# Editing a nanobody against a nuclear transport factor 2 family protein

The target is a nuclear transport factor 2 family protein.

Target sequence: MNTPTDTLNRYFSLSNTAGQNGQDFTELIKLFASEATITSGRGETAKGIDGIQDFFRTFFARNTELHHVWNTRRVDSTQYAVDWAVAGRSAAGKVFAITGTDTATLNADNRITSLLVEVH

Starting nanobody, numbered sequentially rather than by an antibody scheme: ELQLVESGGGLVQAGGSLTVSCAASGFTFSTYVMGWSRQAPGKERELVAYISSRGNTGYEDTVKGRFTISRDNAKNTLYLQMNSLKPEDTAMYYCARLGYGGDGKTYWGQGTQVTVSG

All structures here are computer models, and each effect on binding is a prediction from scoring those modelled interfaces, not a measurement.

## CDR2 and the target's Asp54

Step 1 applies Arg54Ser + Gly101Ser to the starting design, and the result is inferior by the score. In CDR2, the binder's Arg54 lies against two acidic helix residues of the target, Asp50 and Asp54. Serine forms a hydrogen bond to Asp54 but gives up the contact with Asp50 and the complementary positive charge. In CDR3, Gly101 grazes the target's Gly19 and Gln20, whereas Ser101 finds no lasting partner. This step alone cannot divide the loss between the two edits. The starting design remains the template, the best design so far and the one on which the next edit is made.

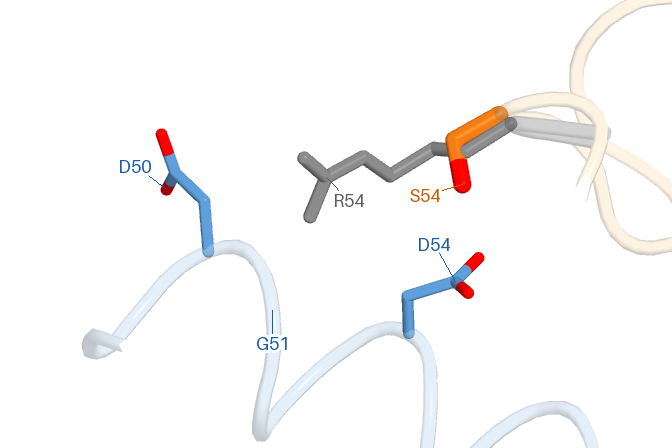
Arg54Ser beside the target's Asp50, Gly51 and Asp54, with the old side chain in gray, the new one in orange and target residues in blue. Dashes in these pictures mark polar contacts in a single prediction; the description keeps to bonds found in a majority of the models.

Step 2 makes Arg54Ser alone, and it too is inferior to the template. Serine again trades packing against the two target aspartates for a hydrogen bond to Asp54, and the binder's framework residue Arg45 loses its contact with the target's Ala92. On this template, the new hydrogen bond apparently does not repay what is lost with the longer side chain.

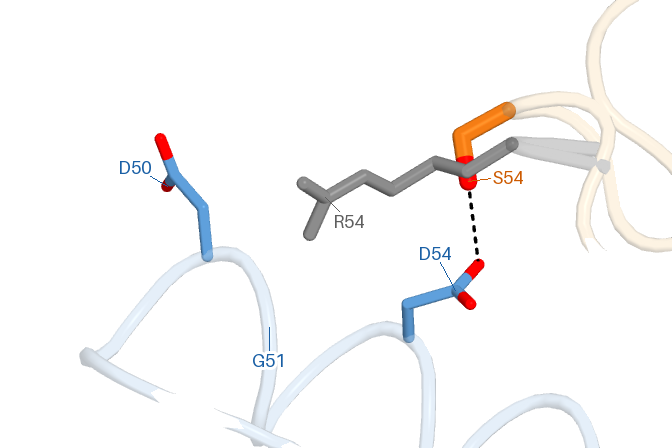
Arg54Ser with the target's Asp50, Gly51 and Asp54.

Step 3, Asn56Asp, is far inferior by the score. The template's Asn56, in CDR2, hydrogen-bonds to the target's Asp54. The variant cannot be placed reliably on the target, so its contacts are unknown. A likely explanation is that aspartate, although nearly the same shape as asparagine, lacks the amide hydrogen-bond donor and would set one negative charge beside another.

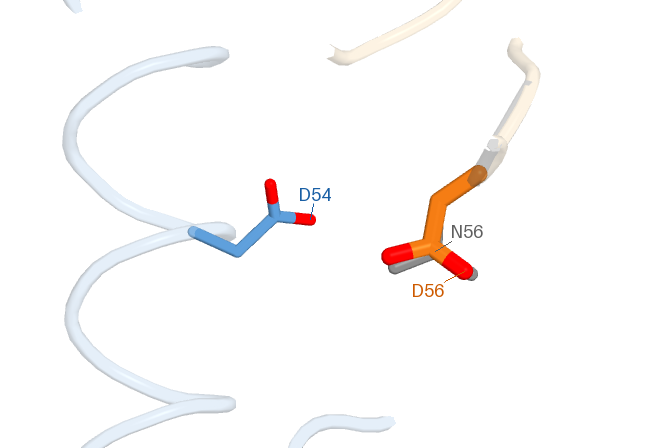
Asn56Asp near the target's Asp54, with the variant laid onto the template's pose.

## The CDR loops across the binding face

Step 4 combines Val33Tyr + Gly101Ser and gives a much inferior design. Val33, in CDR1, rests against the target's helix residues Thr58 and Ala61, while Gly101 only brushes Gly19 and Gln20. No dependable model of the new complex emerges. Compact valine suits those small side chains, and a tyrosine ring may not fit, but the accompanying serine prevents a firm attribution.

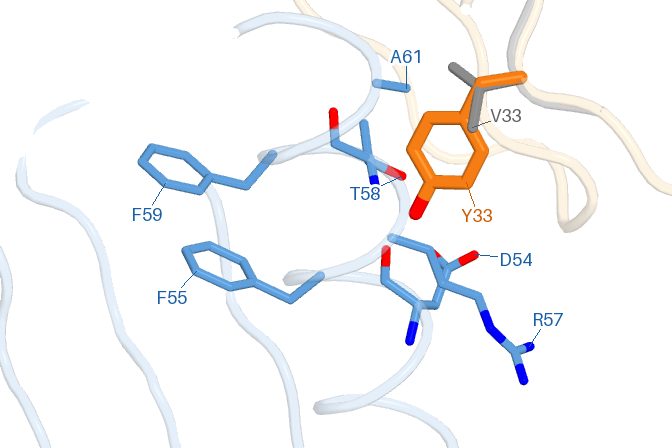
Val33Tyr superimposed on the template's pose, among the target's Asp54, Phe55, Arg57, Thr58, Phe59 and Ala61.

In step 5, Thr106Ile is about level with the template and is not carried forward. Thr106, in CDR3, packs against the target's loop residue Ala91 and hydrogen-bonds to its backbone. Isoleucine keeps the packing but has no hydroxyl for the bond, and the binder's Arg45 also parts from the target's Ala92. This suggests that the hydrogen bond is worth little, or that a somewhat larger nonpolar surface makes up for it.

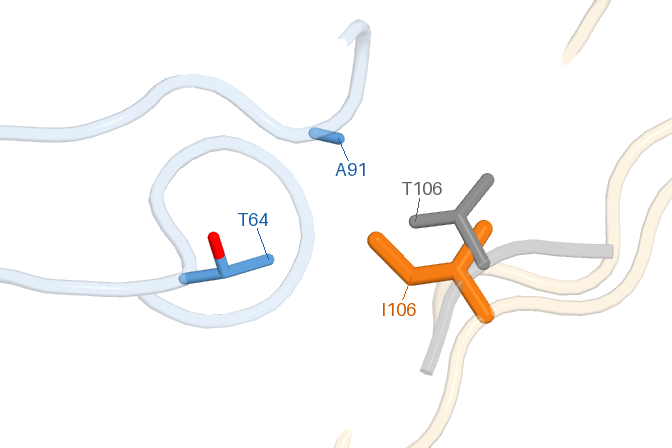
Thr106Ile beside the target's Thr64 and Ala91.

Step 6 tries Arg54Gly, which proves far inferior by the score. Where the binder's arginine lies along the target's Asp50 and Asp54, glycine retains only a faint contact with Asp54. The loss is larger than with serine, plausibly because glycine offers neither packing nor a side-chain hydrogen bond, and it may also loosen CDR2.

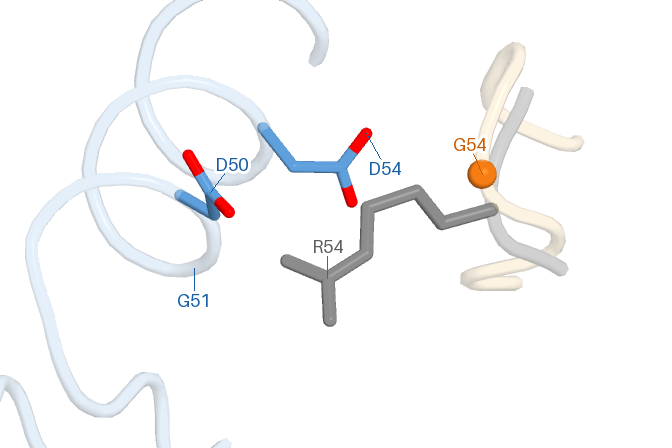
Arg54Gly facing the target's Asp50, Gly51 and Asp54.

With Gly99Trp, step 7 also yields a greatly inferior design. Gly99, in CDR3, sits just within reach of the target's Phe60 and Ala61, and the tryptophan variant has no trustworthy docked arrangement. A glycine with little contact need not mark an empty pocket. Here the loop probably lacks room for a large side chain, or depends on glycine's backbone freedom.

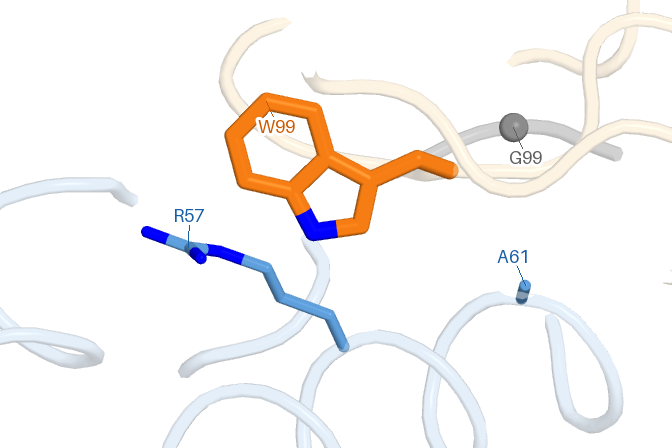
Gly99Trp laid onto the template's pose, near the target's Arg57 and Ala61.

## The target's helical surface from Asp50 to Arg62

Step 8 introduces Tyr50Trp, which is superior by the score and enters the template. Tyr50, in CDR2, hydrogen-bonds to the target's Glu44 and packs against Thr58 and Arg62. Tryptophan keeps only the Arg62 contact, so the contacts alone do not explain the gain. One possibility is that the broad, electron-rich indole ring makes a better partner for arginine's flat, positively charged end.

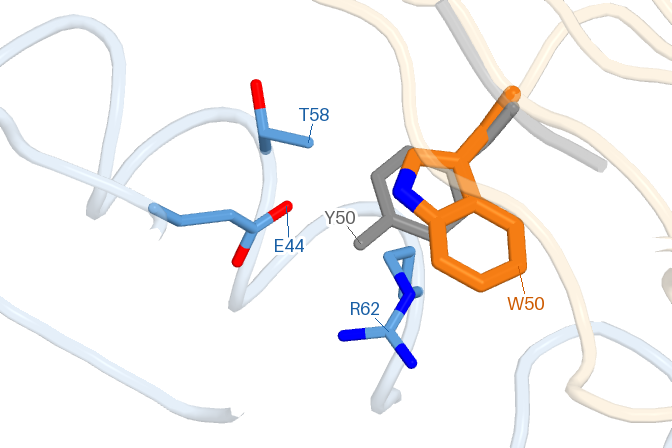
Tyr50Trp with the target's Glu44, Thr58 and Arg62.

Step 9, Asn56Tyr, is inferior to this new template. The hydrogen bond from the binder's Asn56 to the target's Asp54 gives way to a glancing contact. Tyrosine can donate a hydrogen bond too, but its hydroxyl lies much farther from the backbone. Taken with step 3, this suggests that the position needs a donor of the appropriate length.

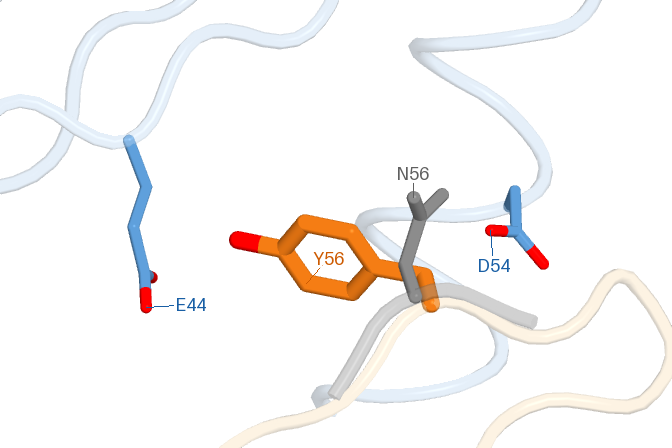
Asn56Tyr near the target's Glu44 and Asp54.

Step 10 makes Trp50Tyr + Leu98Asn, and by the score the pair is far inferior. In the template, Trp50 lies against the target's Arg62, and Leu98 of CDR3 against Ala61. The variant's placement is too uncertain to read new contacts from. The first edit undoes the gain of step 8, and the second would offer a polar amide to a nonpolar methyl group. Both may contribute, though the asparagine's share is not isolated.

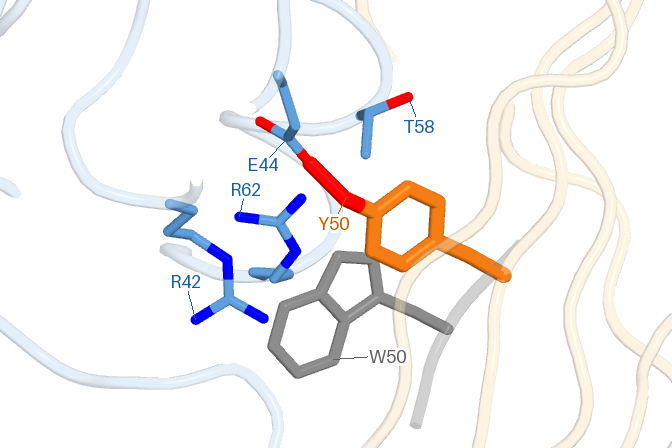
Trp50Tyr with the target's Arg42, Glu44, Thr58 and Arg62.

Step 11 keeps Trp50 and makes Leu98Tyr, with a far inferior result. Tyrosine preserves leucine's contact with the target's Ala61 and also reaches Ala91, so the loss is not evident from the contacts. The rigid ring may strain the fit or bury its hydroxyl unfavorably. Both replacements at binder position 98 are consistent with a preference for a medium-sized aliphatic side chain.

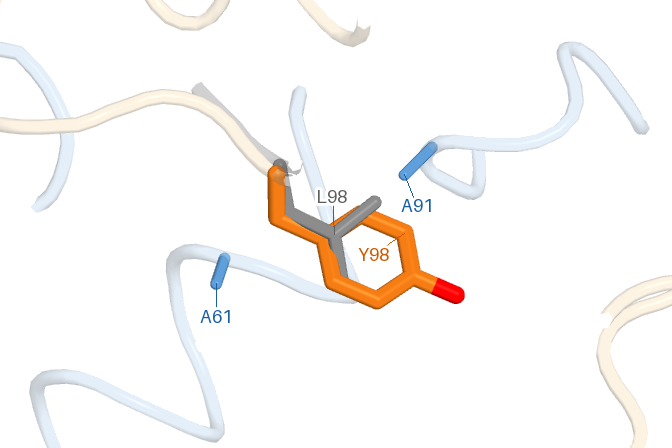
Leu98Tyr with the target's Ala61 and Ala91.

Step 12 returns to Arg54Ser, which this time is roughly equal to the template and is not adopted. The local exchange is the same as before, with packing against the target's Asp50 and Asp54 replaced by a hydrogen bond to Asp54. The template now carries Trp50, however, which may make the interface less dependent on the arginine. An edit's effect on one template need not hold on another.

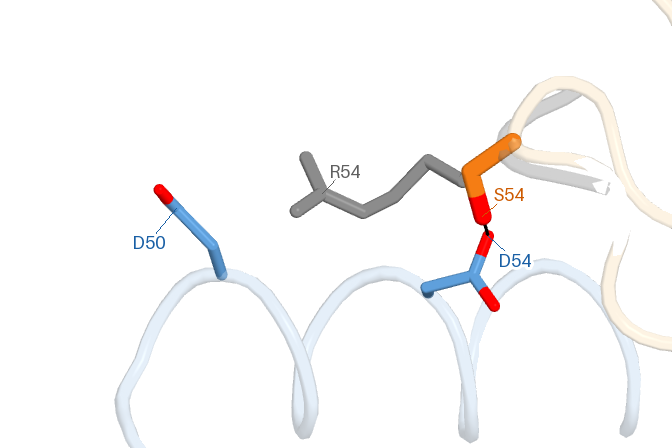
Arg54Ser beside the target's Asp50 and Asp54.

In step 13, Arg54Lys + Asp103Asn is superior by the score, and both edits join the template. Lysine keeps the positive charge and packs against the target's Asp54, though no longer against Asp50. Binder position 103, in CDR3, makes no persistent contact as either aspartate or asparagine. Lysine may sit more comfortably, or removing a negative charge may benefit CDR3 or the overall electrostatics. The contacts do not settle the matter, and neither edit can be credited alone.

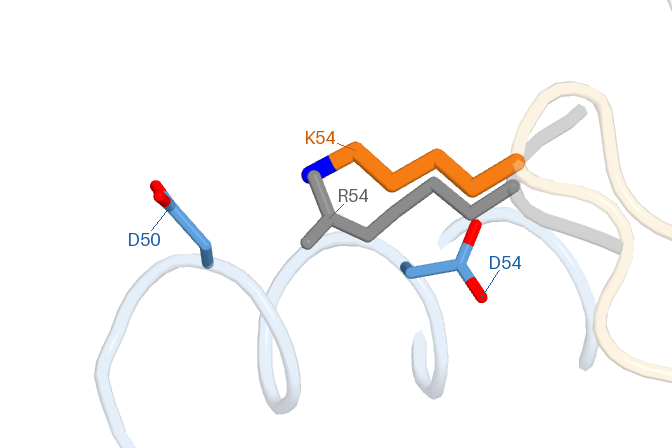
Arg54Lys beside the target's Asp50 and Asp54.

## CDR3 near the target's Phe25 and Ala91

Step 14, Gly101Val, produces a superior design that becomes the template. Glycine merely skims the target's Gly19 and Gln20, whereas valine packs against the ring of Phe25. The binder's neighboring Gly102 also gains a hydrogen bond from its backbone to the backbone of the target's Gly19. Valine probably supplies a nonpolar contact while its branched side chain steadies the loop. Serine, which is smaller and polar, makes no such contact in step 1.

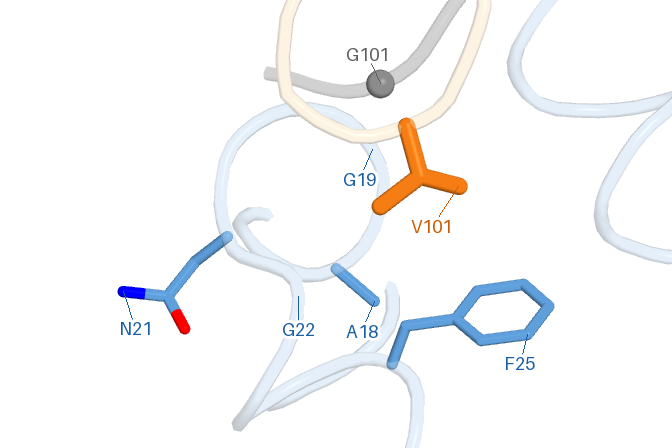
Gly101Val among the target's Ala18, Gly19, Asn21, Gly22 and Phe25.

Thr106Phe, in step 15, is far inferior by the score. In the current template, Thr106 has only a marginal contact with the target's Ala91, while phenylalanine packs against both Ala91 and Ala92. As in step 11, added contact accompanies a large loss. Since isoleucine is tolerated on the earlier template, the trouble is more likely the ring's bulk than the missing hydroxyl.

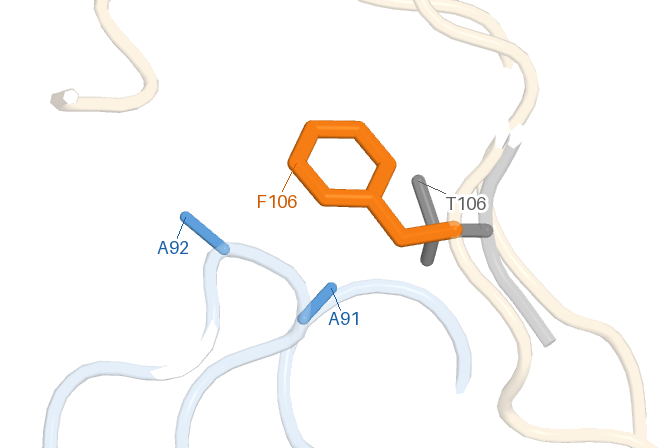
Thr106Phe beside the target's Ala91 and Ala92.

## CDR2 and CDR3 together

Step 16 pairs Asn56Asp + Gly99Glu and is greatly inferior to the template. The binder's Asp56 places a negative charge close to the target's Asp54, where asparagine makes a hydrogen bond, supporting the repulsion proposed in step 3. Gly99 grazes the target's Ala61, and glutamate achieves only light contact with Phe60 and Ala61. Elsewhere, the binder's Tyr100 gains packing against the target's Arg57, while its Lys64 loses a hydrogen bond to the backbone of the target's Arg42. The like charges are a plausible cause, although Glu99 may add to the loss.

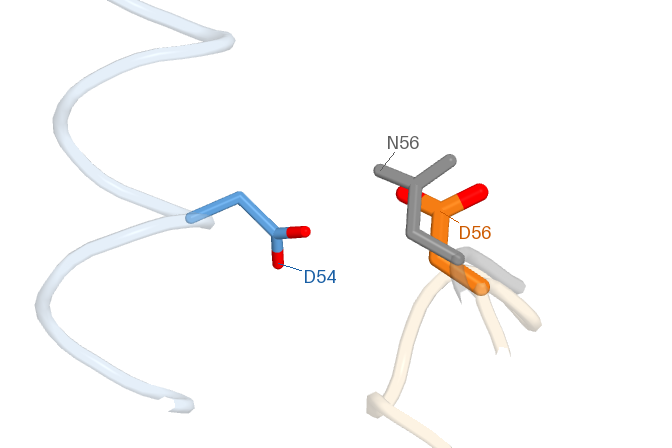
Asn56Asp beside the target's Asp54.

Step 17, Ser53Gly + Gly102Ala, is likewise far inferior. In CDR2, position 53 loses its slight contact with the target's Asp54. In CDR3, alanine loses the backbone hydrogen bond that Gly102 makes with the target's Gly19. Alanine has the same backbone bonding groups, so its methyl group may be disfavoring the loop shape that aligns them. Extra flexibility from Gly53 could also matter.

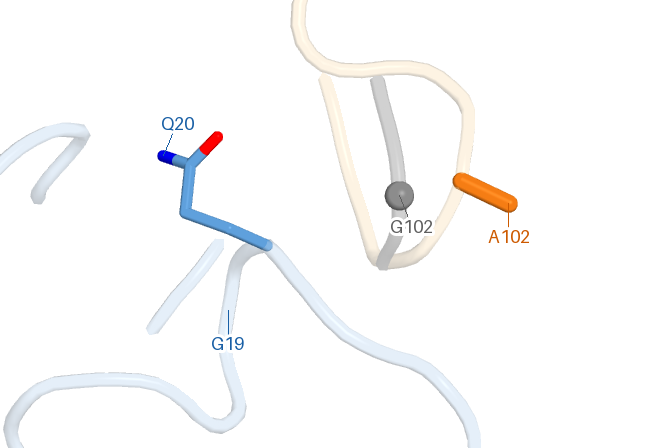
Gly102Ala near the target's Gly19 and Gln20.

In step 18, the score rates Thr57Asn + Gly99Val inferior, and the template stands. Binder position 57, in CDR2, hardly meets the target's Glu44 with either side chain. Val99 brushes the target's Phe60 as well as Ala61, but the backbone bond between the binder's Gly102 and the target's Gly19 disappears. A side chain at 99 may shift CDR3, an inference that also fits the tryptophan and glutamate variants, though only tryptophan is tested alone.

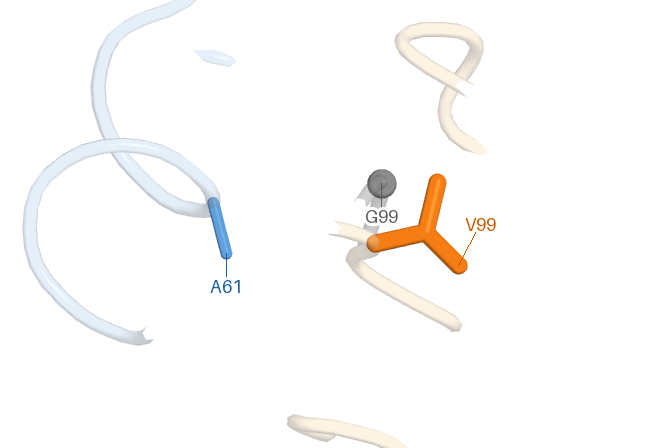
Gly99Val beside the target's Ala61.

## The whole interface

The best design is the template from step 14, carrying Tyr50Trp + Arg54Lys + Gly101Val + Asp103Asn. It is far superior to the starting design by the score, and its interface is predicted with confidence.

Final sequence: ELQLVESGGGLVQAGGSLTVSCAASGFTFSTYVMGWSRQAPGKERELVAWISSKGNTGYEDTVKGRFTISRDNAKNTLYLQMNSLKPEDTAMYYCARLGYVGNGKTYWGQGTQVTVSG

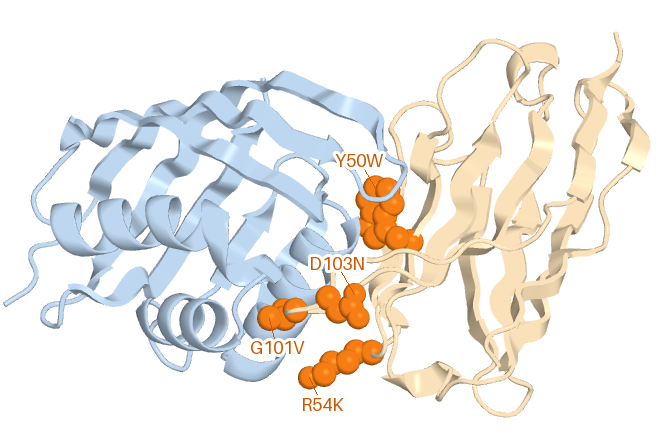
The final complex, with the target in pale blue, the binder in pale orange and the side chains that differ from the start as orange spheres.

The predictions favor a binder that surrounds the target's Asp54 with hydrogen-bond donors and a positive charge. Ser52 and Asn56 supply the bonds, and Lys54 packs alongside. Farther along that helix, the favored design offers aliphatic side chains of moderate size, with Val33 against the target's Thr58 and Ala61, and Leu98 against Ala61. The target's Arg62 is met by Leu47 and by a tryptophan at 50, which is preferred to tyrosine.

In CDR3, the models favor a small nonpolar side chain at 101 against the target's Phe25, with glycines at 99 and 102 that appear to permit the backbone bond to Gly19. Other contacts are present but untested by edits. The binder's Asp61 forms a salt bridge with the target's Arg42, which also hydrogen-bonds with Lys64 and the backbone of Tyr59, and the binder's Arg45 and Trp108 rest against the target's Ala92.

The predictions argue against a negative charge or a long aromatic side chain at binder position 56, glycine at 54, and bulky rings at 98, 99, 106 and possibly 33. At 98 and 106, a ring touches more of the target and still gives much weaker predicted binding.